Mutating an antibody Fv against a DUF488 family protein

The target was a DUF488 family protein from Hyphomicrobiales, possibly a single domain of it: MIVSLGRDLTAALLAPDDFKALSLRLDASWPAGLSDEDIRSGLSEWGSLEDLSHVWVPVQQLRRLGPQDANWLSRFDAMIERAAQYGWTRKQAAEVRMHIDPFSRK

The starting Fv, with VH and VL each numbered sequentially, was: VH: EVQLVQSGAEVKKPGASVKVSCKASGYTFTDYYIHWVRQAPGQGLEWIGYISPYFGLATYRRKFQGRVTMTADTSTSTVYMELSSLRSEDTAVYYCARWDEYAYEFNYWGQGTLVTVSS VL: DVQVTQSPSSLSASVGDRVTITCRSSQSIEGFFGANLLSWYLHKPGKAPQLLIYEVSNRASGVPDRFSGSGSGTDFTLTISSLQPEDFATYYCQQFWDWTWTFGQGTKVEIK

Co-folded model of the target and the binder:
């Protein structure tokens, strides 16, 4: 699944039933020719930047973006449990590591 | 139709740089990542890295970090890969390829560019 | 980094033969809910690589049903059930894991 994040930090899930990968996408509201400083400055309030390709995000912040039915929430929680096995969580699974994918296909 | 058209073959000496171009057509250029992959003689395909044409931001395989630079020109719908400090091991055919993030596949490839590095 | 090793490196076969190529990953690439992001490509000299199989077992558009893929975790297989003259080529597996793309070293299928 892909978290689509606007310049105003409005977020939405794209492909919420795709549990094969988890990434952050900066949407078209961000300026073209985005610099390292633009990424660092723009993401500082949304998550904890590890580097220019990765950010640590509160799991509950992501969980609230998805469908709120029991089936989806159970699958999301299972995805986070799997991420922990790969070392992609911290603070006792309170945060998950996301890859930052610059804008591509809408 | 979607096409990726690459620049022509190059012959370089060790220590030089090469810049290969990949011109995209038939789709919205800024909507897809472009990856670079090479094949040395008698060897398999090797992934080098990718660029987002919209943001002009690139990610490189660690092996190439510091020697490769990828750029995009949205006005000409063209991506560039520059490899510096060339060695004989860099002799290869270099391909650009479009990645589909929803299907997890390289669905279109350039025709390849032969770069020969000889002393 | 995760690496993939193909076997065999080359083989000789005749038209109509069944061909099996294996791809082994240095660690499991099985992701969430058993998903494995592994693809197979066909490559002929002077041509661009051509997608055959994506996500282990899905044939790309226009790919004949003689091509099939299987496997999970670390072990993956491409099978050509009845080899045709156009199938003499080099075959590559390719995996996607943690935003890294890795190709196998290739398997050359030659006419006997």

Nothing was measured experimentally; all structures and binding effects are computational predictions.

Trial 1 put arginine in place of VL Phe33, and predicted binding was greatly diminished. The phenylalanine had rested against target Phe19, Arg75 and Ala78. The mutant could not be placed reliably on the target, so there were no new contacts to read. A reasonable inference is that a positive side chain was unwelcome beside target Arg75.

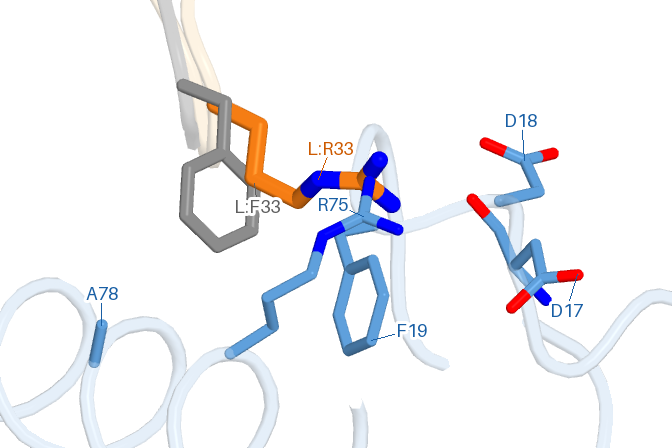
Arginine in place of VL Phe33, laid onto the earlier pose near target Phe19, Arg75 and Ala78, with the old side chain gray, the new one orange and target residues blue. These views use one predicted model apiece and draw its polar contacts as dashes; the description keeps to bonds found in a majority of the models.

Trial 2 tried tyrosine in place of VL Trp97, and its predicted affinity came out about even with the starting design. Tryptophan had touched target Tyr86 and Trp88, whereas the smaller ring reached only Trp88. Nearby packing shifted, with both gains and losses. Either aromatic residue seemed adequate here, and tryptophan stayed.

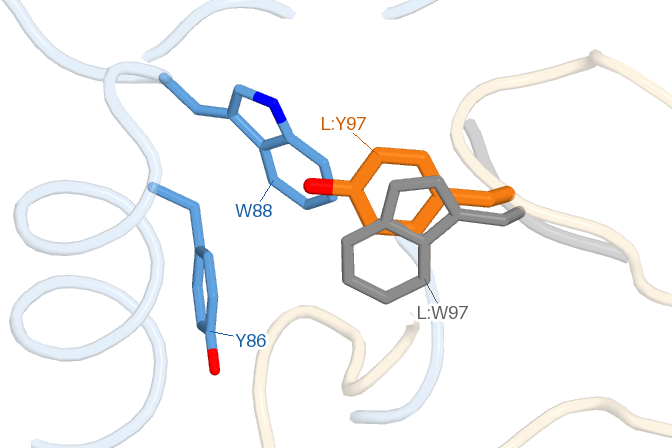
Tyrosine in place of VL Trp97, with target Tyr86 and Trp88.

In trial 3, with glutamate in place of VH Tyr33 and tyrosine in place of VL Gly31, the complex was predicted to form about as readily as before. VH Tyr33 had lain against target Asp101 and Pro102; the glutamate touched target Phe103 but brought its negative charge close to that of Asp101. VL Gly31 had only grazed target Arg82 and Tyr86, while the new tyrosine leaned on target Lys20, whose salt bridge with VL Glu55 disappeared. Added packing may have offset poorer electrostatics, but the mutations were not tested separately. Neither was kept.

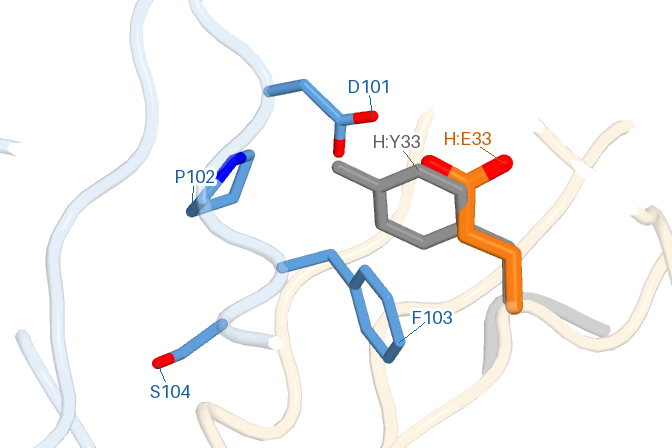
Glutamate in place of VH Tyr33, with target Asp101, Pro102 and Phe103.

Trial 4 combined leucine in place of VH Glu101 with threonine in place of VL Asp98, and this form was predicted to perform far worse than the starting design. The glutamate had made a salt bridge with target Arg25, and the aspartate had sat against target Trp88. No trustworthy pose emerged for the mutant. Leucine cannot pair with an arginine's charge, which is a plausible cause, although the VL mutation may also have contributed.

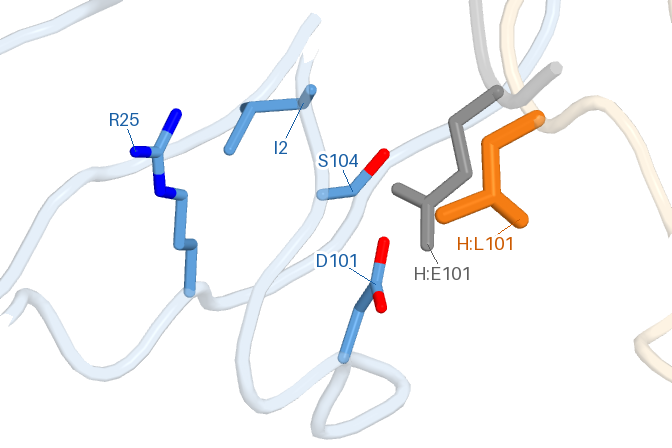
Leucine in place of VH Glu101, with target Ile2, Arg25, Asp101 and Ser104.

Trial 5 introduced tyrosine in place of VL Phe32; modelled binding was essentially preserved. Phenylalanine had contacted target Phe19, Lys20, Met79, Arg82 and Tyr86. Tyrosine kept Lys20 and Met79 and otherwise met target Ala21, Leu22 and Trp88, while VH Tyr54 lost a hydrogen bond to the backbone of target Ala28. This largely hydrophobic patch apparently accepted either ring, and phenylalanine was retained.

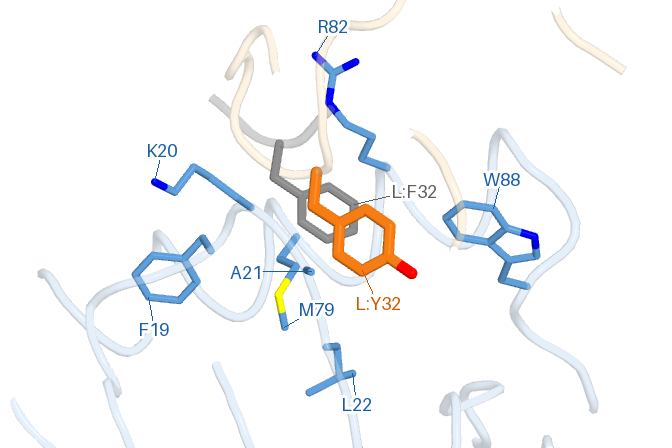
Tyrosine in place of VL Phe32, with target residues including Lys20, Leu22, Met79 and Trp88.

Trial 6 used phenylalanine in place of VH Tyr102, and computed affinity came out roughly level with the starting design. Tyrosine had hydrogen-bonded to target Arg25 and touched target Ile2 and Arg105. Without the hydroxyl, the ring lost that bond and lay against target Ile2 and Ala15. The hydrogen bond therefore looked dispensable, or replaceable by nonpolar contact. The mutation was not adopted.

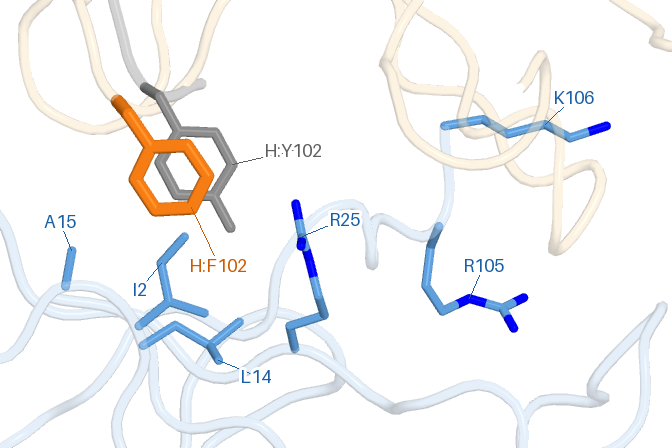
Phenylalanine in place of VH Tyr102, with target Ile2, Ala15, Arg25 and Arg105.

In trial 7, with aspartate in place of VL Glu30, the complex was predicted to form more readily. Glutamate had made a hydrogen bond through its backbone to target Tyr86, whereas aspartate formed a salt bridge with target Arg82. The shorter side chain probably held the same charge in a more useful spot. VL Phe33 also moved from target Phe19 and Arg75 toward Leu22 and Met79, and VH Asp31 picked up contact with target Arg105. This became the best design so far, and VL Asp30 was carried forward.

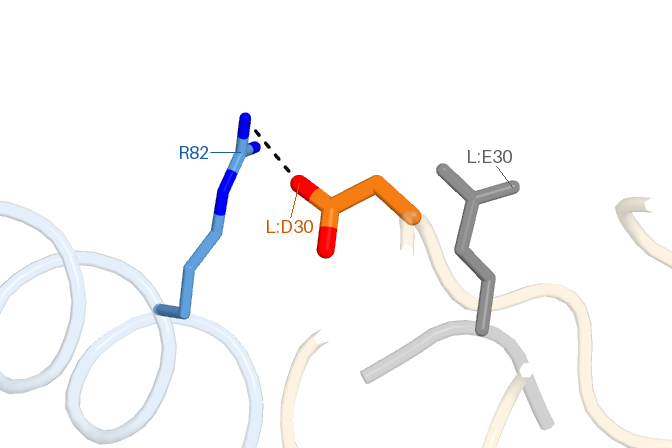
Aspartate in place of VL Glu30, with target Arg82 and the old binder laid onto the new pose.

Trial 8 paired tryptophan in place of VH Asp31 with valine in place of VH Leu57, and the pair was computed to perform worse than the best design so far. Tryptophan kept the aspartate's contact with target Arg105 and added Phe103 and Lys106, but removed a negative charge from a basic stretch of the target. The shorter valine lost leucine's contact with target Pro102 and found no stable substitute. Either mutation could have been responsible, and both were dropped.

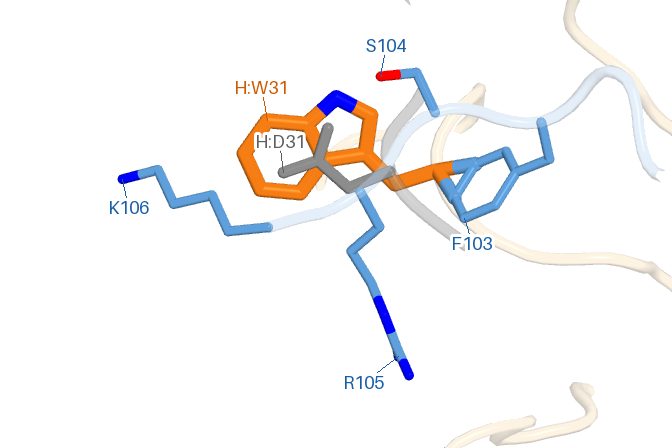
Tryptophan in place of VH Asp31, with target Phe103, Arg105 and Lys106.

Trial 9 put tyrosine in place of VH Glu105; predicted binding was about unchanged. Neither residue made lasting contact with the target, which probably explains why such different chemistry mattered so little. Contacts elsewhere were traded, with target Pro102, for example, meeting VH Tyr33 instead of VH Phe55 and Leu57. Glutamate stayed.

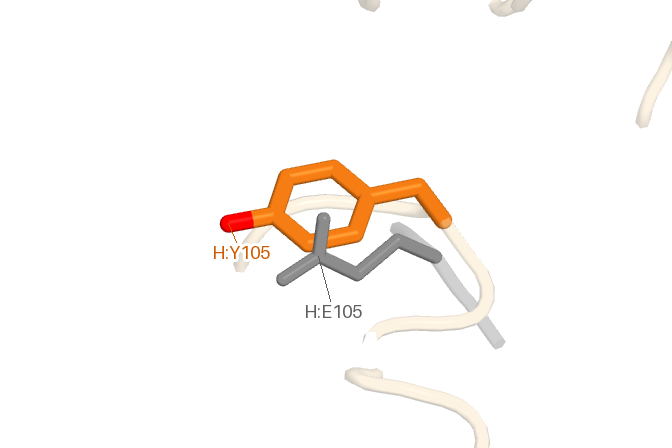
Tyrosine in place of VH Glu105, with no target residue near enough to be drawn.

Trial 10 tested glycine in place of VH Phe55, and predicted affinity came out behind the best design so far. The ring had nestled among target Leu26, Trp30, Leu34, Pro102 and Phe103, while glycine held no consistent contact. The pose shifted, and VH Tyr33 lost its packing against target Asp101 and Phe103. New contacts from VH Leu57 and VL Phe32 apparently could not make up for vacating this hydrophobic patch, so phenylalanine remained.

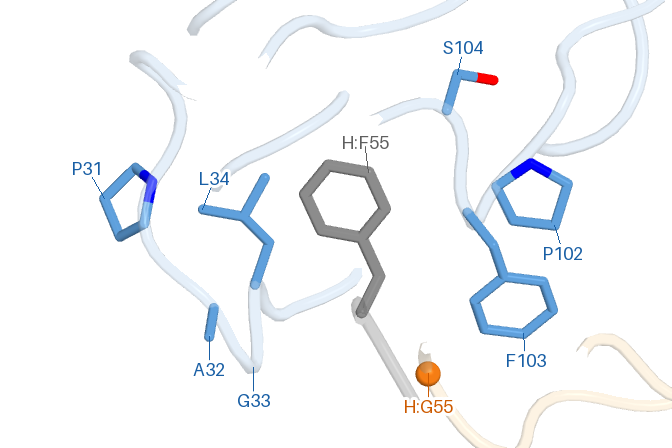
Glycine in place of VH Phe55, with target residues including Leu34, Pro102 and Phe103.

In trial 11, with alanine in place of VH Thr30, the modelled complex formed about as readily as that of the best design so far. Threonine had only brushed target Phe103 and Ser104, and alanine likewise skimmed Phe103. A residue this peripheral probably had little to lose with its hydroxyl. The mutation was not kept.

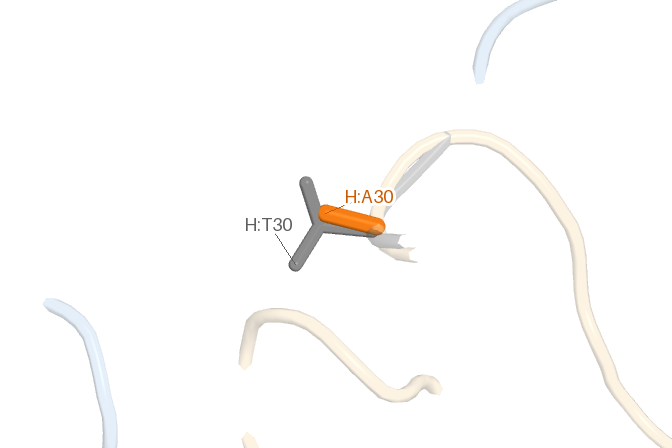
Alanine in place of VH Thr30, with no target residue close enough to be shown.

Trial 12 placed tyrosine in place of VH Glu101, and this form was predicted to perform far worse than the best design so far. The salt bridge with target Arg25 gave way to a hydrogen bond with target Ser23. Unlike trial 4, this trial isolated the position. Both results fit the inference that Arg25 needed a negative partner here, a role that neither leucine nor tyrosine could fill.

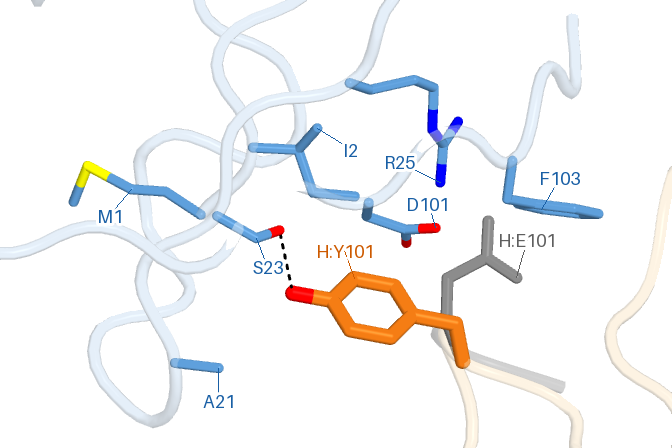
Tyrosine in place of VH Glu101, with target residues including Ser23 and Arg25.

Trial 13 introduced glutamate in place of VL Phe33; predicted binding was enhanced. In the best design so far, the phenylalanine had lain against target Ala21, Leu22, Met79, Ala83 and Trp88. Glutamate instead touched target Phe19 and formed a salt bridge with target Arg75, while the backbone of VL Asp30 gained a hydrogen bond to target Tyr86. Pairing with Arg75 seemed to be worth more than the ring's broad packing, consistent with arginine faring so poorly in trial 1. VL Glu33 was carried forward alongside Asp30.

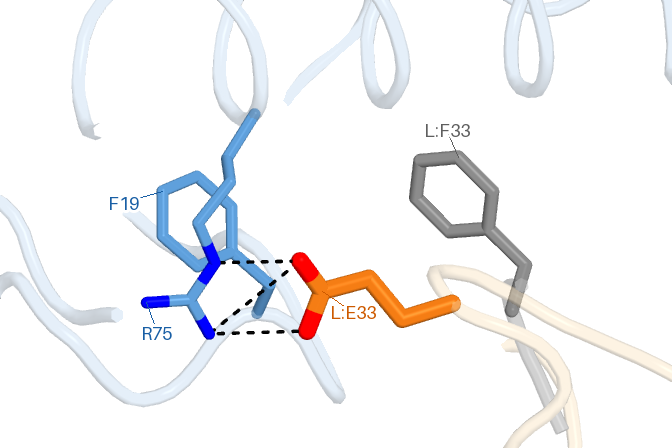
Glutamate in place of VL Phe33, with target Phe19 and Arg75 and the old binder laid onto the new pose.

Trial 14 combined arginine in place of VH Trp99 with aspartate in place of VH Asn107, and computed affinity came out ahead of the best design so far. Neither original residue had steadily engaged the target. The arginine formed a salt bridge with target Asp101, while the new aspartate still had no stable target contact. VH Ser52 gained a hydrogen bond to the backbone of target Pro102, and the VH Glu101 backbone gained one to target Arg25, although VH Tyr54 and Tyr104 lost hydrogen bonds. The new charge pair is the simplest explanation, but an indirect effect of VH Asp107 on the loop could not be excluded. Both mutations were kept.

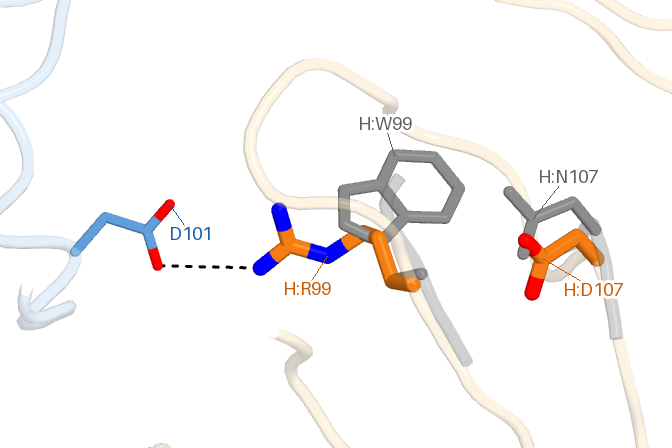
Arginine in place of VH Trp99 and aspartate in place of VH Asn107, with target Asp101.

In trial 15, with threonine in place of VH Tyr54 and tryptophan in place of VL Glu33, the complex was predicted to form far less readily than that of the best design so far. Tyrosine had touched target Ala32, Ser104 and Lys106; threonine kept only Ser104, adding a hydrogen bond to it. Tryptophan spread across target Ala21, Leu22, Met79, Arg82, Ala83, Tyr86 and Trp88 and hydrogen-bonded to the target backbone, but gave up the salt bridge with target Arg75. The bridge from VH Arg99 to target Asp101 also vanished, although VL Asp30 regained its bridge with target Arg82. The lost charge pairs may have outweighed the extra packing, but the blame could not be assigned to either mutation alone. Neither was kept.

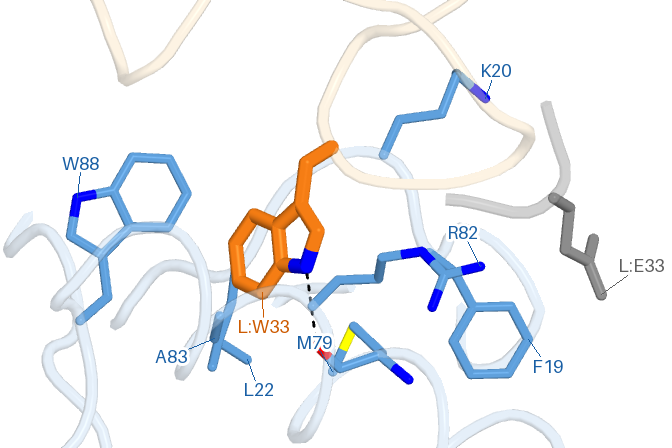
Tryptophan in place of VL Glu33, with target residues including Phe19, Met79, Arg82 and Trp88 and the old binder laid onto the new pose.

The best design overall came from trial 14 and was predicted to bind far better than the start. It carried aspartate in place of VL Glu30, glutamate in place of VL Phe33, arginine in place of VH Trp99 and aspartate in place of VH Asn107.

Its sequence was: VH: EVQLVQSGAEVKKPGASVKVSCKASGYTFTDYYIHWVRQAPGQGLEWIGYISPYFGLATYRRKFQGRVTMTADTSTSTVYMELSSLRSEDTAVYYCARRDEYAYEFDYWGQGTLVTVSS VL: DVQVTQSPSSLSASVGDRVTITCRSSQSIDGFEGANLLSWYLHKPGKAPQLLIYEVSNRASGVPDRFSGSGSGTDFTLTISSLQPEDFATYYCQQFWDWTWTFGQGTKVEIK

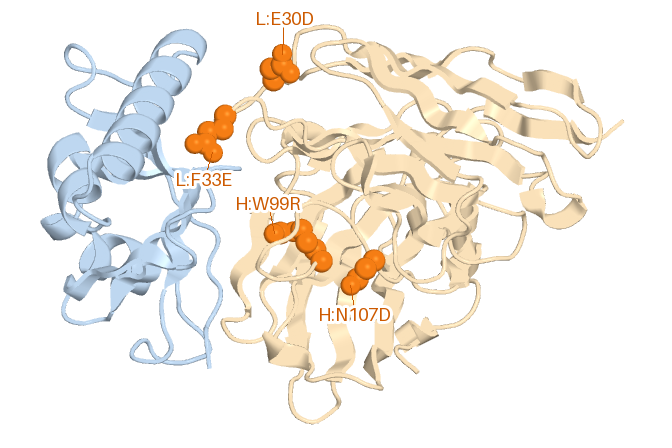
The whole final complex, with the target pale blue, the binder pale orange and the side chains that differ from the start as orange spheres.

For this target, the predictions favored well-placed complementary charges. They called for glutamate at VH 101, facing target Arg25 and Arg105, and glutamate at VL 33, facing target Arg75. Aspartate was preferred to glutamate at VL 30 near target Arg82, although in the final model it bonded through its backbone. Arginine at VH 99, opposite target Asp101, was favored together with VH Asp107.

Around those charges, the predictions favored aromatic rings on the hydrophobic patches: VH Phe55 among target Leu26, Trp30, Leu34, Pro102 and Phe103, phenylalanine or tyrosine at VL 32 by target Met79, and tryptophan or tyrosine at VL 97 by target Trp88. VH 30, 102 and 105 tolerated the mutations tried without benefiting from them. The predictions argued against a positive charge at VL 33, a neutral replacement for VH Glu101, stripping the ring from VH 55, and assuming that a bulkier residue with more contacts will repay a lost salt bridge.